The target is a bacterial transcriptional regulator of the Rrf2 family.

Target sequence: MLLSTKITYSVRSLAYIANYVSGQRPIPLSEIAEVEGISLHYLEQLFNKLRRGGIVNSVRGPKGGFLLARPATAISIDDIIQVLGIEVFSNLAEGDGTEAPSDRSCIHGTGRMWVEFRDYIRTYLGHRTLQEIIDDCHQKAGDAAVSSGSHVA

Starting binder sequence: GALETLAQMREALRRVFDPADFAELNALVQEAERQVERAQRLPGNDDAENAADRAFVRLVKRIVRLTGENPGVTASDIKDLQVLIAAFVFSN

Backbone model:
């Protein structure tokens, strides 16, 4: 889905930046678009959010592009989700919050279940780092075949 | 993918809620389906994708509210809905 697409494309693009050059040179979005098969326009929209959220820094000029703002070990999947503005989980506590429940409403227990769900998801994703995703990709490529050795280049 | 998850969500909502509440929720599912289909036809279109995301957020907000207003909704029902919300966000 589109939420999943925003997350997936962001993680793939950020992993390319971290993996390809170990964060040493700025990576232009046109290069990511070509390699990952993601439209340049879509990447521009994602990276505007990622830059404003402090996940990446932009570098201007003909050799410009994007760098990670911090090491891949310091970027969690939750960090990425938050800067993409995905609101599905942030509003789970009490629905829209302003309308009183009817006298038929459940006791506080249902609201608690939604808050606990949000907190569980945020905690789990807060412990999953971009570096773990990169490492997992390298392990699977090494396990499956020896034919492609250029992920790091 | 996203449409399959929305179909699964519709069936879970039908099971959990009475017909009047389900009719309201199904209208939101159908709107989310329309917006997902539009976004799939317009890949990379930010407006189409944002519309699909907003449609899903509206659906989720209403689900959360109705579970709090309906004494017949069980903890097991809520857990089933939570799994499908997570699937929509992460598994497409």
């Amino acid at each position: 889905m589109l939420l999943s697409t925003k997350i997936t494309y962001s993680v793939r693009s950020l992993a390319y930046i971290a993996n390809y050059v170990s964060g040493q040179r700025p990576i232009p979005l046109s290069e990511i678009a070509e390699v990952e098969g993601i439209s340049l326009h879509y990447l521009e929209q994602l990276f505007n959010k990622l830059r404003r959220g402090g996940i990446v820094n932009s570098v201007r000029g003909p050799k410009g592009g994007f760098l990670l703002a911090r090491p891949a070990t310091a970027i969690s999947i939750d960090d990425i989700i938050q800067v993409l503005g995905i609101e599905v989980f942030s509003n789970l506590a009490e629905g829209d919050g302003t309308e009183a429940p009817s006298d038929r409403s459940c006791i506080h227990g249902t609201g608690r279940m939604w808050v606990e769900f949000r907190d569980y998801i945020r905690t789990y994703l807060g412990h999953r780092t971009l570096q773990e995703i990169i490492d997992d990709c390298h392990q699977k490529a090494g396990d499956a075949a020896v034919s492609s050795g250029s992920h790091v280049a | 993918g996203a449409l399959e998850t929305l179909a699964q969500m519709r069936e879970a909502l039908r099971r959990v809620f009475d017909p009047a509440d389900f009719a309201e929720l199904n209208a939101l599912v159908q709107e989310a389906e329309r917006q997902v289909e539009r976004a799939q036809r317009l890949p990379g279109n930010d407006d189409a994708e944002n519309a699909a995301d907003r449609a899903f957020v509206r659906l989720v907000k209403r689900i959360v509210r109705l579970t709090g207003e309906n004494p017949g909704v069980t903890a097991s029902d809520i857990k089933d809905l939570q799994v499908l919300i997570a699937a929509f966000v992460f598994s497409n």

All structures and binding outcomes here are computer predictions, not measurements.

Problem. The baseline is the best design so far, initially the starting binder. What happens when the first trial changes its alanine 86 to isoleucine, in helix 4?

Solution. Predicted affinity holds steady, so the baseline stays. Alanine only grazes target Phe117, whereas isoleucine packs against Phe117 and Ile121. Binder Phe90 loses target Leu125, however, which may offset the gain.

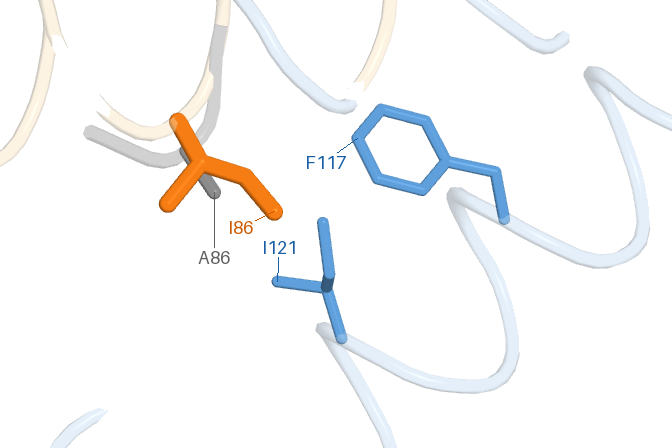
Alanine 86 to isoleucine near target Phe117 and Ile121, with the old side chain gray, the new one orange and target residues blue. Dashes in these pictures mark polar contacts in a single prediction; only those that persist from model to model count as bonds in the text.

Problem. What follows from changing binder isoleucine 85 to serine, also in helix 4?

Solution. Predicted affinity falls, and isoleucine stays. It rests against target Trp114, while serine makes no lasting contact. A small polar group is probably a poor cover for that aromatic ring.

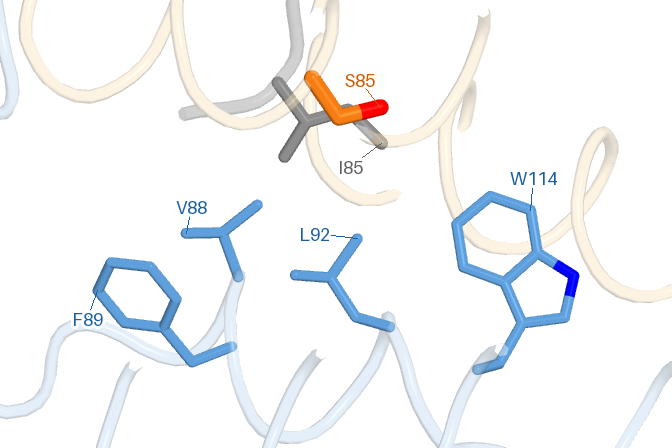
Isoleucine 85 to serine, with target Val88, Phe89, Leu92 and Trp114.

Problem. Farther along binder helix 4, how does phenylalanine 90 to glutamate fare?

Solution. Predicted affinity falls sharply, and the mutation is discarded. Phenylalanine nestles among target Ile7, Ile81, Phe89, Ile121 and Leu125. With glutamate, no reliable binding arrangement emerges, plausibly because burying a charge among oily residues is costly.

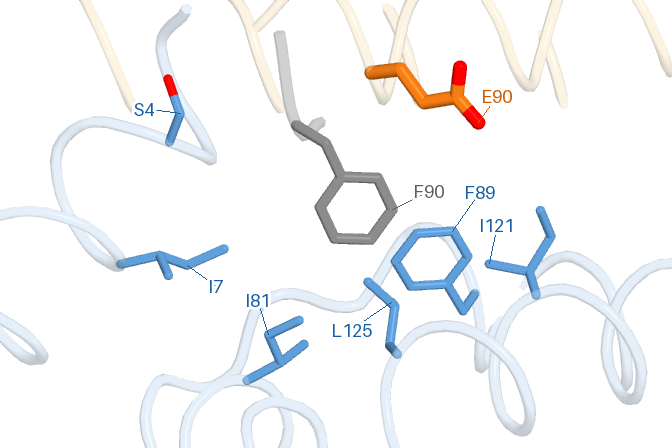
Phenylalanine 90 to glutamate, with target Ile7, Ile81, Phe89, Ile121 and Leu125.

Problem. This trial pairs glutamate 49 to arginine with glutamate 69 to asparagine, both in binder helix 3. What is the result?

Solution. The pair lowers predicted affinity and is dropped. Arg49 still touches target Tyr42 but lacks glutamate's hydrogen bond to it and its packing against target Leu2. Position 69 loses only a glancing contact. Elsewhere, binder Val57 leaves target Val88, and binder Arg65 loses its salt bridge to target Glu99. The blame cannot be assigned to either mutation alone.

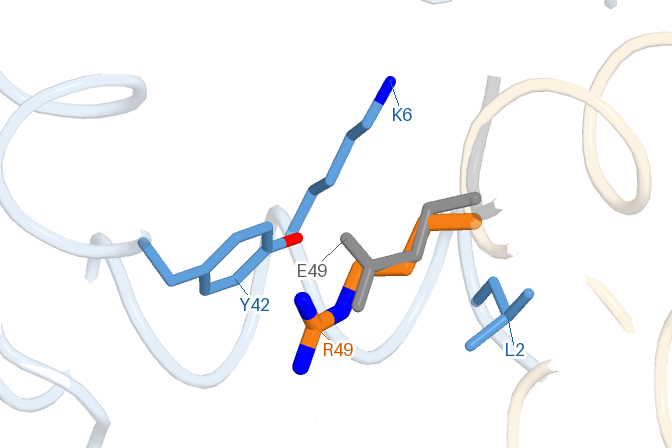
Glutamate 49 to arginine, with target Leu2, Lys6 and Tyr42.

Problem. What does alanine 75 to serine do in binder helix 4?

Solution. Predicted affinity is essentially unchanged, as is the baseline. Both small side chains lie against target Met113, and the added hydroxyl seems to bring nothing.

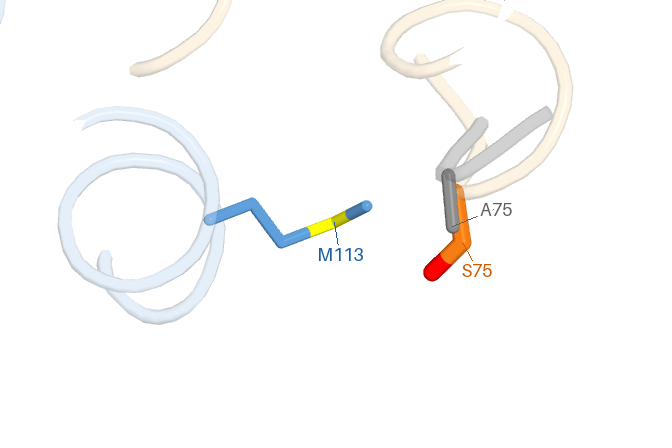
Alanine 75 to serine, beside target Met113.

Problem. How does the binder respond to phenylalanine 56 to tyrosine in helix 3, together with valine 89 to leucine in helix 4?

Solution. Predicted affinity stays level, and neither is kept. Tyrosine preserves the contact with target Val88. Leucine retains target Val88 and Phe89 but loses Leu3 and a backbone hydrogen bond to Ser4. Binder Ile85 and Ala86 gain target Phe117, while binder Phe90 sheds some packing and Arg65 its salt bridge. These shifts may cancel.

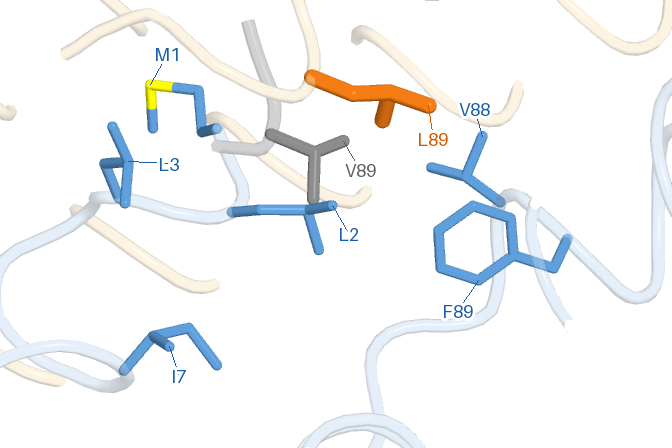
Valine 89 to leucine, with target Leu3, Ile7, Val88 and Phe89.

Problem. What comes of glycine 68 to glutamate in binder helix 3?

Solution. There is little change in predicted affinity, so glycine remains. It brushes target Thr110, whereas glutamate lies against target Gly111. The new charge forms no salt bridge, which may explain the indifference.

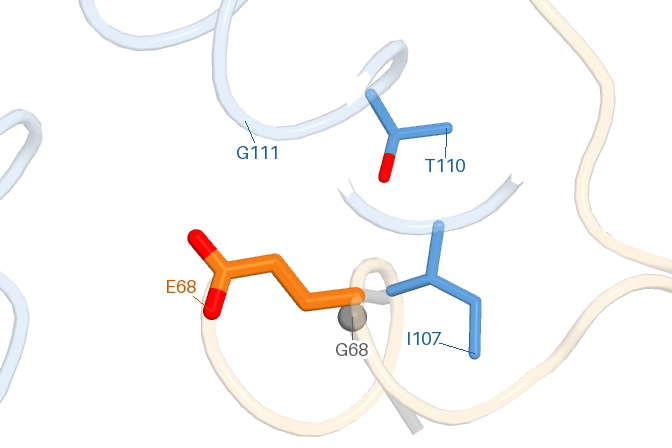
Glycine 68 to glutamate, near target Thr110 and Gly111.

Problem. In the loop before binder helix 3, what does glycine 44 to glutamine do?

Solution. Predicted affinity rises, giving a new baseline. Glycine merely skims target His41, Tyr42 and Gln45. Glutamine packs against target Tyr9, Ile38 and Tyr42, and hydrogen bonds to the backbone of Ser39. Its length and amide tip appear to suit this partly aromatic, partly polar surface. Binder Asp46 also gains a salt bridge to target Lys6, although binder Phe90 loses target Ile7.

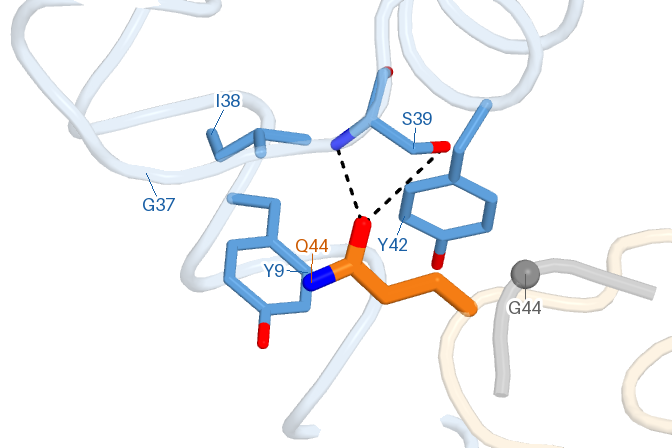
Glycine 44 to glutamine, with target Tyr9, Ile38, Ser39 and Tyr42.

Problem. Back in binder helix 4, what about alanine 75 to proline?

Solution. Predicted affinity barely moves, and alanine stays. Proline touches target Met113 just as alanine and serine do, suggesting that various compact residues fit here.

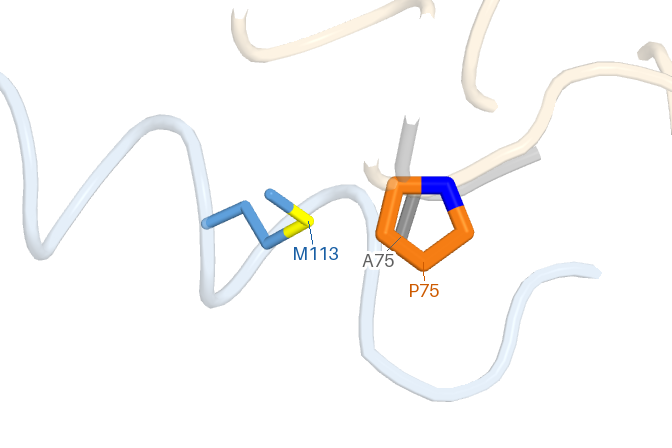
Alanine 75 to proline, beside target Met113.

Problem. What is the effect of glutamine 82 to valine, in the middle of binder helix 4?

Solution. A large fall in predicted affinity rules it out. Valine still packs against target Trp114 and Phe117 but cannot reproduce glutamine's hydrogen bond to the backbone of target Met113. Binder Lys79 also loses Met113, and binder Asp46 its salt bridge to target Lys49. New packing by binder Ile78 and Phe90 does not compensate, so the hydrogen bond probably helps seat the helix.

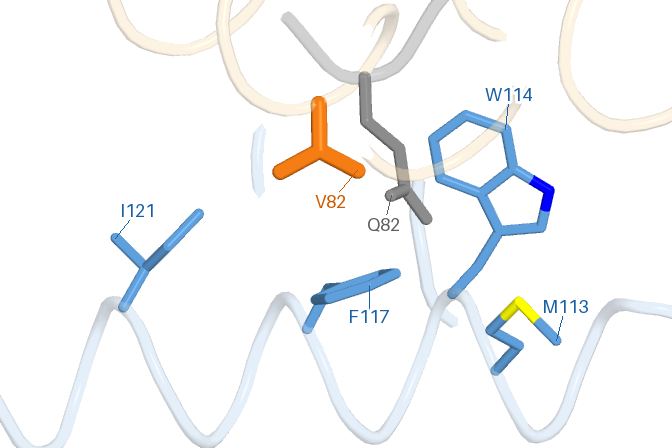
Glutamine 82 to valine, with target Met113, Trp114 and Phe117.

Problem. How does glutamate 49 to tryptophan fare in binder helix 3?

Solution. Predicted affinity falls, so glutamate stays. It touches target Lys6 and hydrogen bonds to Tyr42, whereas tryptophan lies against target Met1 and Thr5. Among other shifts, binder Asp53 loses its salt bridge to Lys6. Both replacements tried at position 49 lack the Tyr42 hydrogen bond, suggesting that it matters.

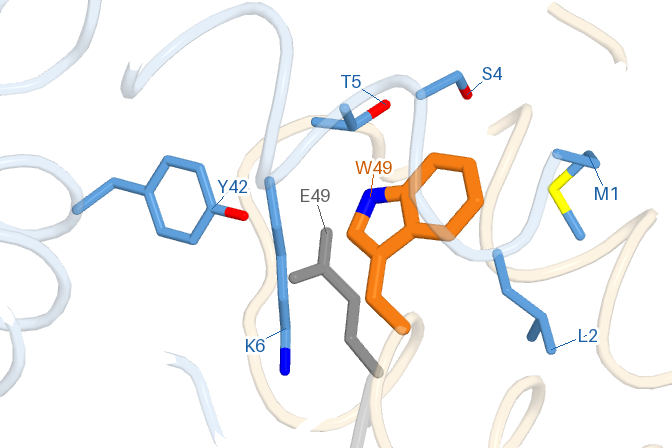
Glutamate 49 to tryptophan, with target Met1, Thr5, Lys6 and Tyr42.

Problem. This trial combines asparagine 45 to valine, in the binder loop, with phenylalanine 90 to histidine, in helix 4. What happens?

Solution. Predicted affinity falls steeply, and both are rejected. Either residue at position 45 only grazes target Tyr42. Histidine gives up target Phe89, Ile121 and Leu125 and just brushes Tyr124, while binder Val89 loses target Leu3 and Val88. Given the earlier glutamate result, polarity at position 90 is the likelier cause, though this trial does not isolate it.

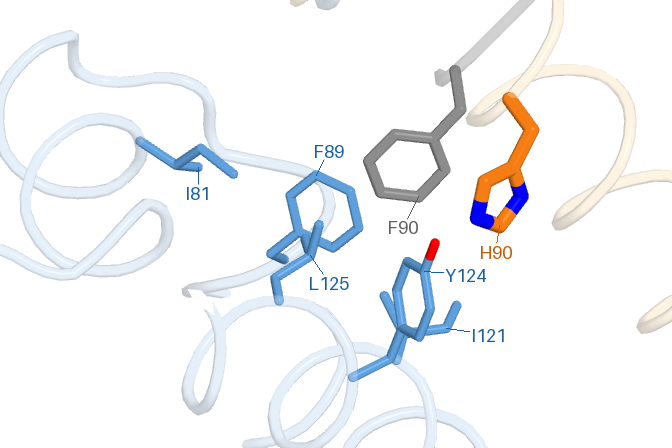
Phenylalanine 90 to histidine, with target Phe89, Ile121, Tyr124 and Leu125.

Problem. What follows from aspartate 46 to asparagine in binder helix 3?

Solution. Predicted affinity is about the same, and the baseline stands. Asparagine keeps target Gln45 but loses Tyr42 and the salt bridges to target Lys6 and Lys49. Perhaps these charge pairs gain little over contact with water.

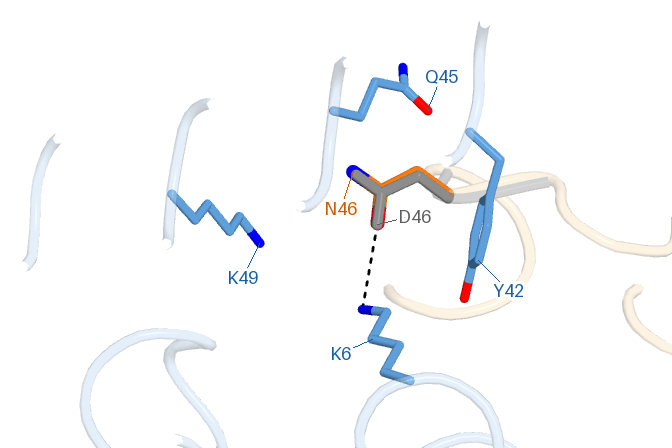
Aspartate 46 to asparagine, with target Lys6, Tyr42, Gln45 and Lys49.

Problem. What does alanine 52 to leucine do in the same binder helix?

Solution. Predicted affinity rises, and Leu52 joins the baseline. Both residues touch target Leu2, but leucine may cover that oily side chain more fully. Binder Val60 and Val64 also gain target Leu92 and Ala93, respectively. The improvement comes even though binder Asp53 loses its salt bridge to target Lys6 and approaches the like-charged target Glu87.

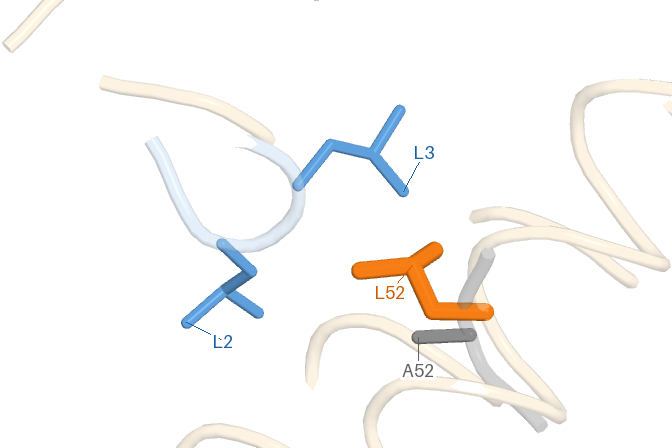
Alanine 52 to leucine, with target Leu2 and Leu3.

Problem. How does the binder fare with phenylalanine 56 to glutamate in helix 3, plus valine 83 to isoleucine in helix 4?

Solution. Together they raise predicted affinity, and both enter the baseline. Glu56 keeps target Val88 but loses Leu3, and neither residue at position 83 steadily touches the target. Binder Asp53 trades Leu3 for a hydrogen bond to the Val88 backbone, and binder Ala86 gains target Phe117. The mutated residues' own contacts do not explain the rise, and neither can be credited alone.

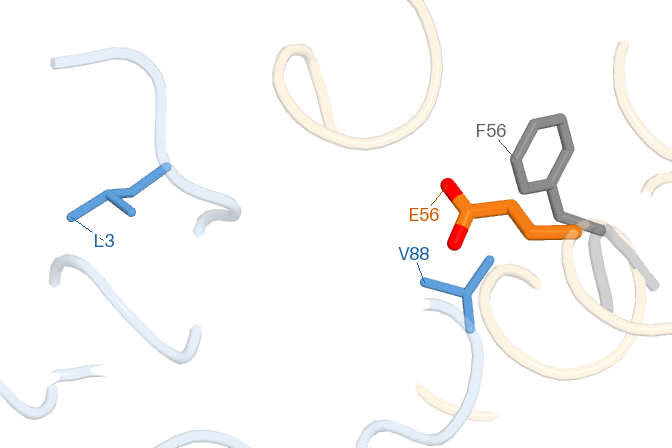
Phenylalanine 56 to glutamate, with target Leu3 and Val88.

Problem. What is the effect of arginine 65 to glycine in binder helix 3?

Solution. Predicted affinity holds, and arginine is retained. Its packing and salt bridge with target Glu94 dwindle to a faint touch, so that pairing seems dispensable. Meanwhile, binder Phe90 gains target Leu2, and binder Ala86 loses target Phe117.

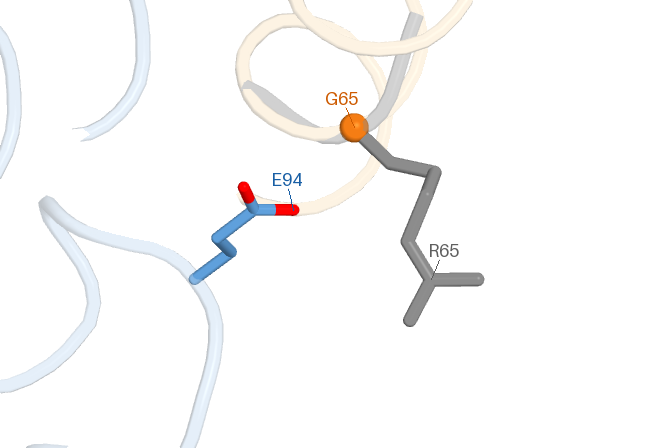
Arginine 65 to glycine, beside target Glu94.

Problem. What comes of alanine 86 to methionine in binder helix 4?

Solution. Predicted affinity shows no clear change, so alanine stays. Methionine adds target Ile121 to the Phe117 contact, but binder Phe90 again loses target Leu125. As with isoleucine, extra bulk seems to trade one contact for another.

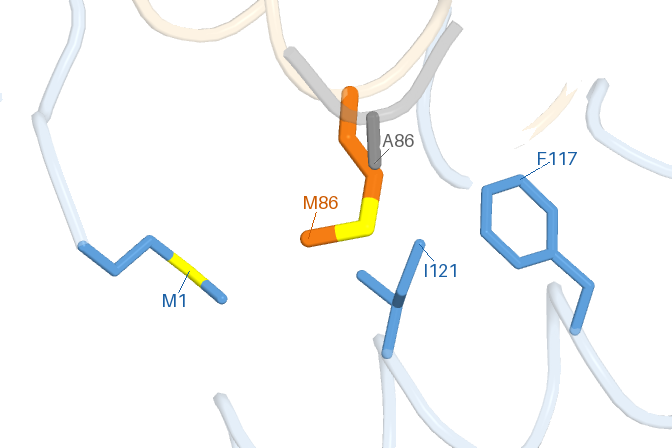
Alanine 86 to methionine, with target Phe117 and Ile121.

The best design carries glycine 44 to glutamine, alanine 52 to leucine, phenylalanine 56 to glutamate and valine 83 to isoleucine. Its predicted affinity is far above the starting binder's, and its interface is modelled with confidence.

Final binder sequence: GALETLAQMREALRRVFDPADFAELNALVQEAERQVERAQRLPQNDDAENALDRAEVRLVKRIVRLTGENPGVTASDIKDLQILIAAFVFSN

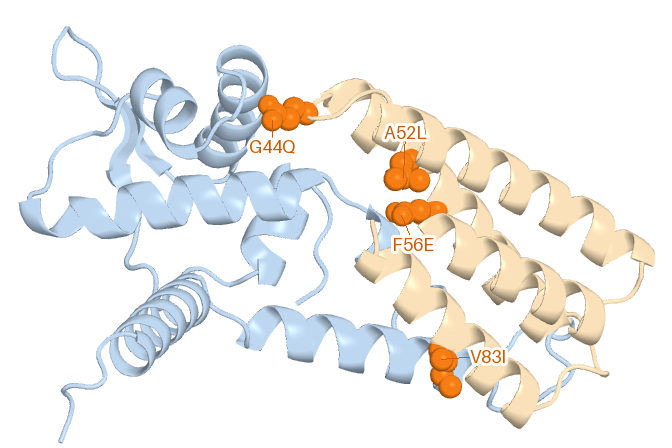
The final complex, with the target pale blue, the binder pale orange and side chains that differ from the start as orange spheres.

The predictions favor a binder whose helix 4 covers the target's hydrophobic surface, with Phe90 against target Phe89, Ile121 and Leu125, and Ile85 against target Trp114 and Phe117. They also favor well-placed hydrogen bonds: binder Gln82 to the target Met113 backbone, binder Glu49 to target Tyr42, and binder Gln44 to target Tyr9 and the backbone of Gly37 and Ser39. Leucine is preferred to alanine at binder position 52, while Glu56 and Ile83 are supported only as a pair.

Binder positions 68, 75 and 86 tolerate the replacements tried without benefit, and the salt bridges from 46 and 65 each appear optional. The predictions argue against polar or charged residues at 90, a small polar residue at 85, and replacements at 49 or 82 that give up their hydrogen bonds.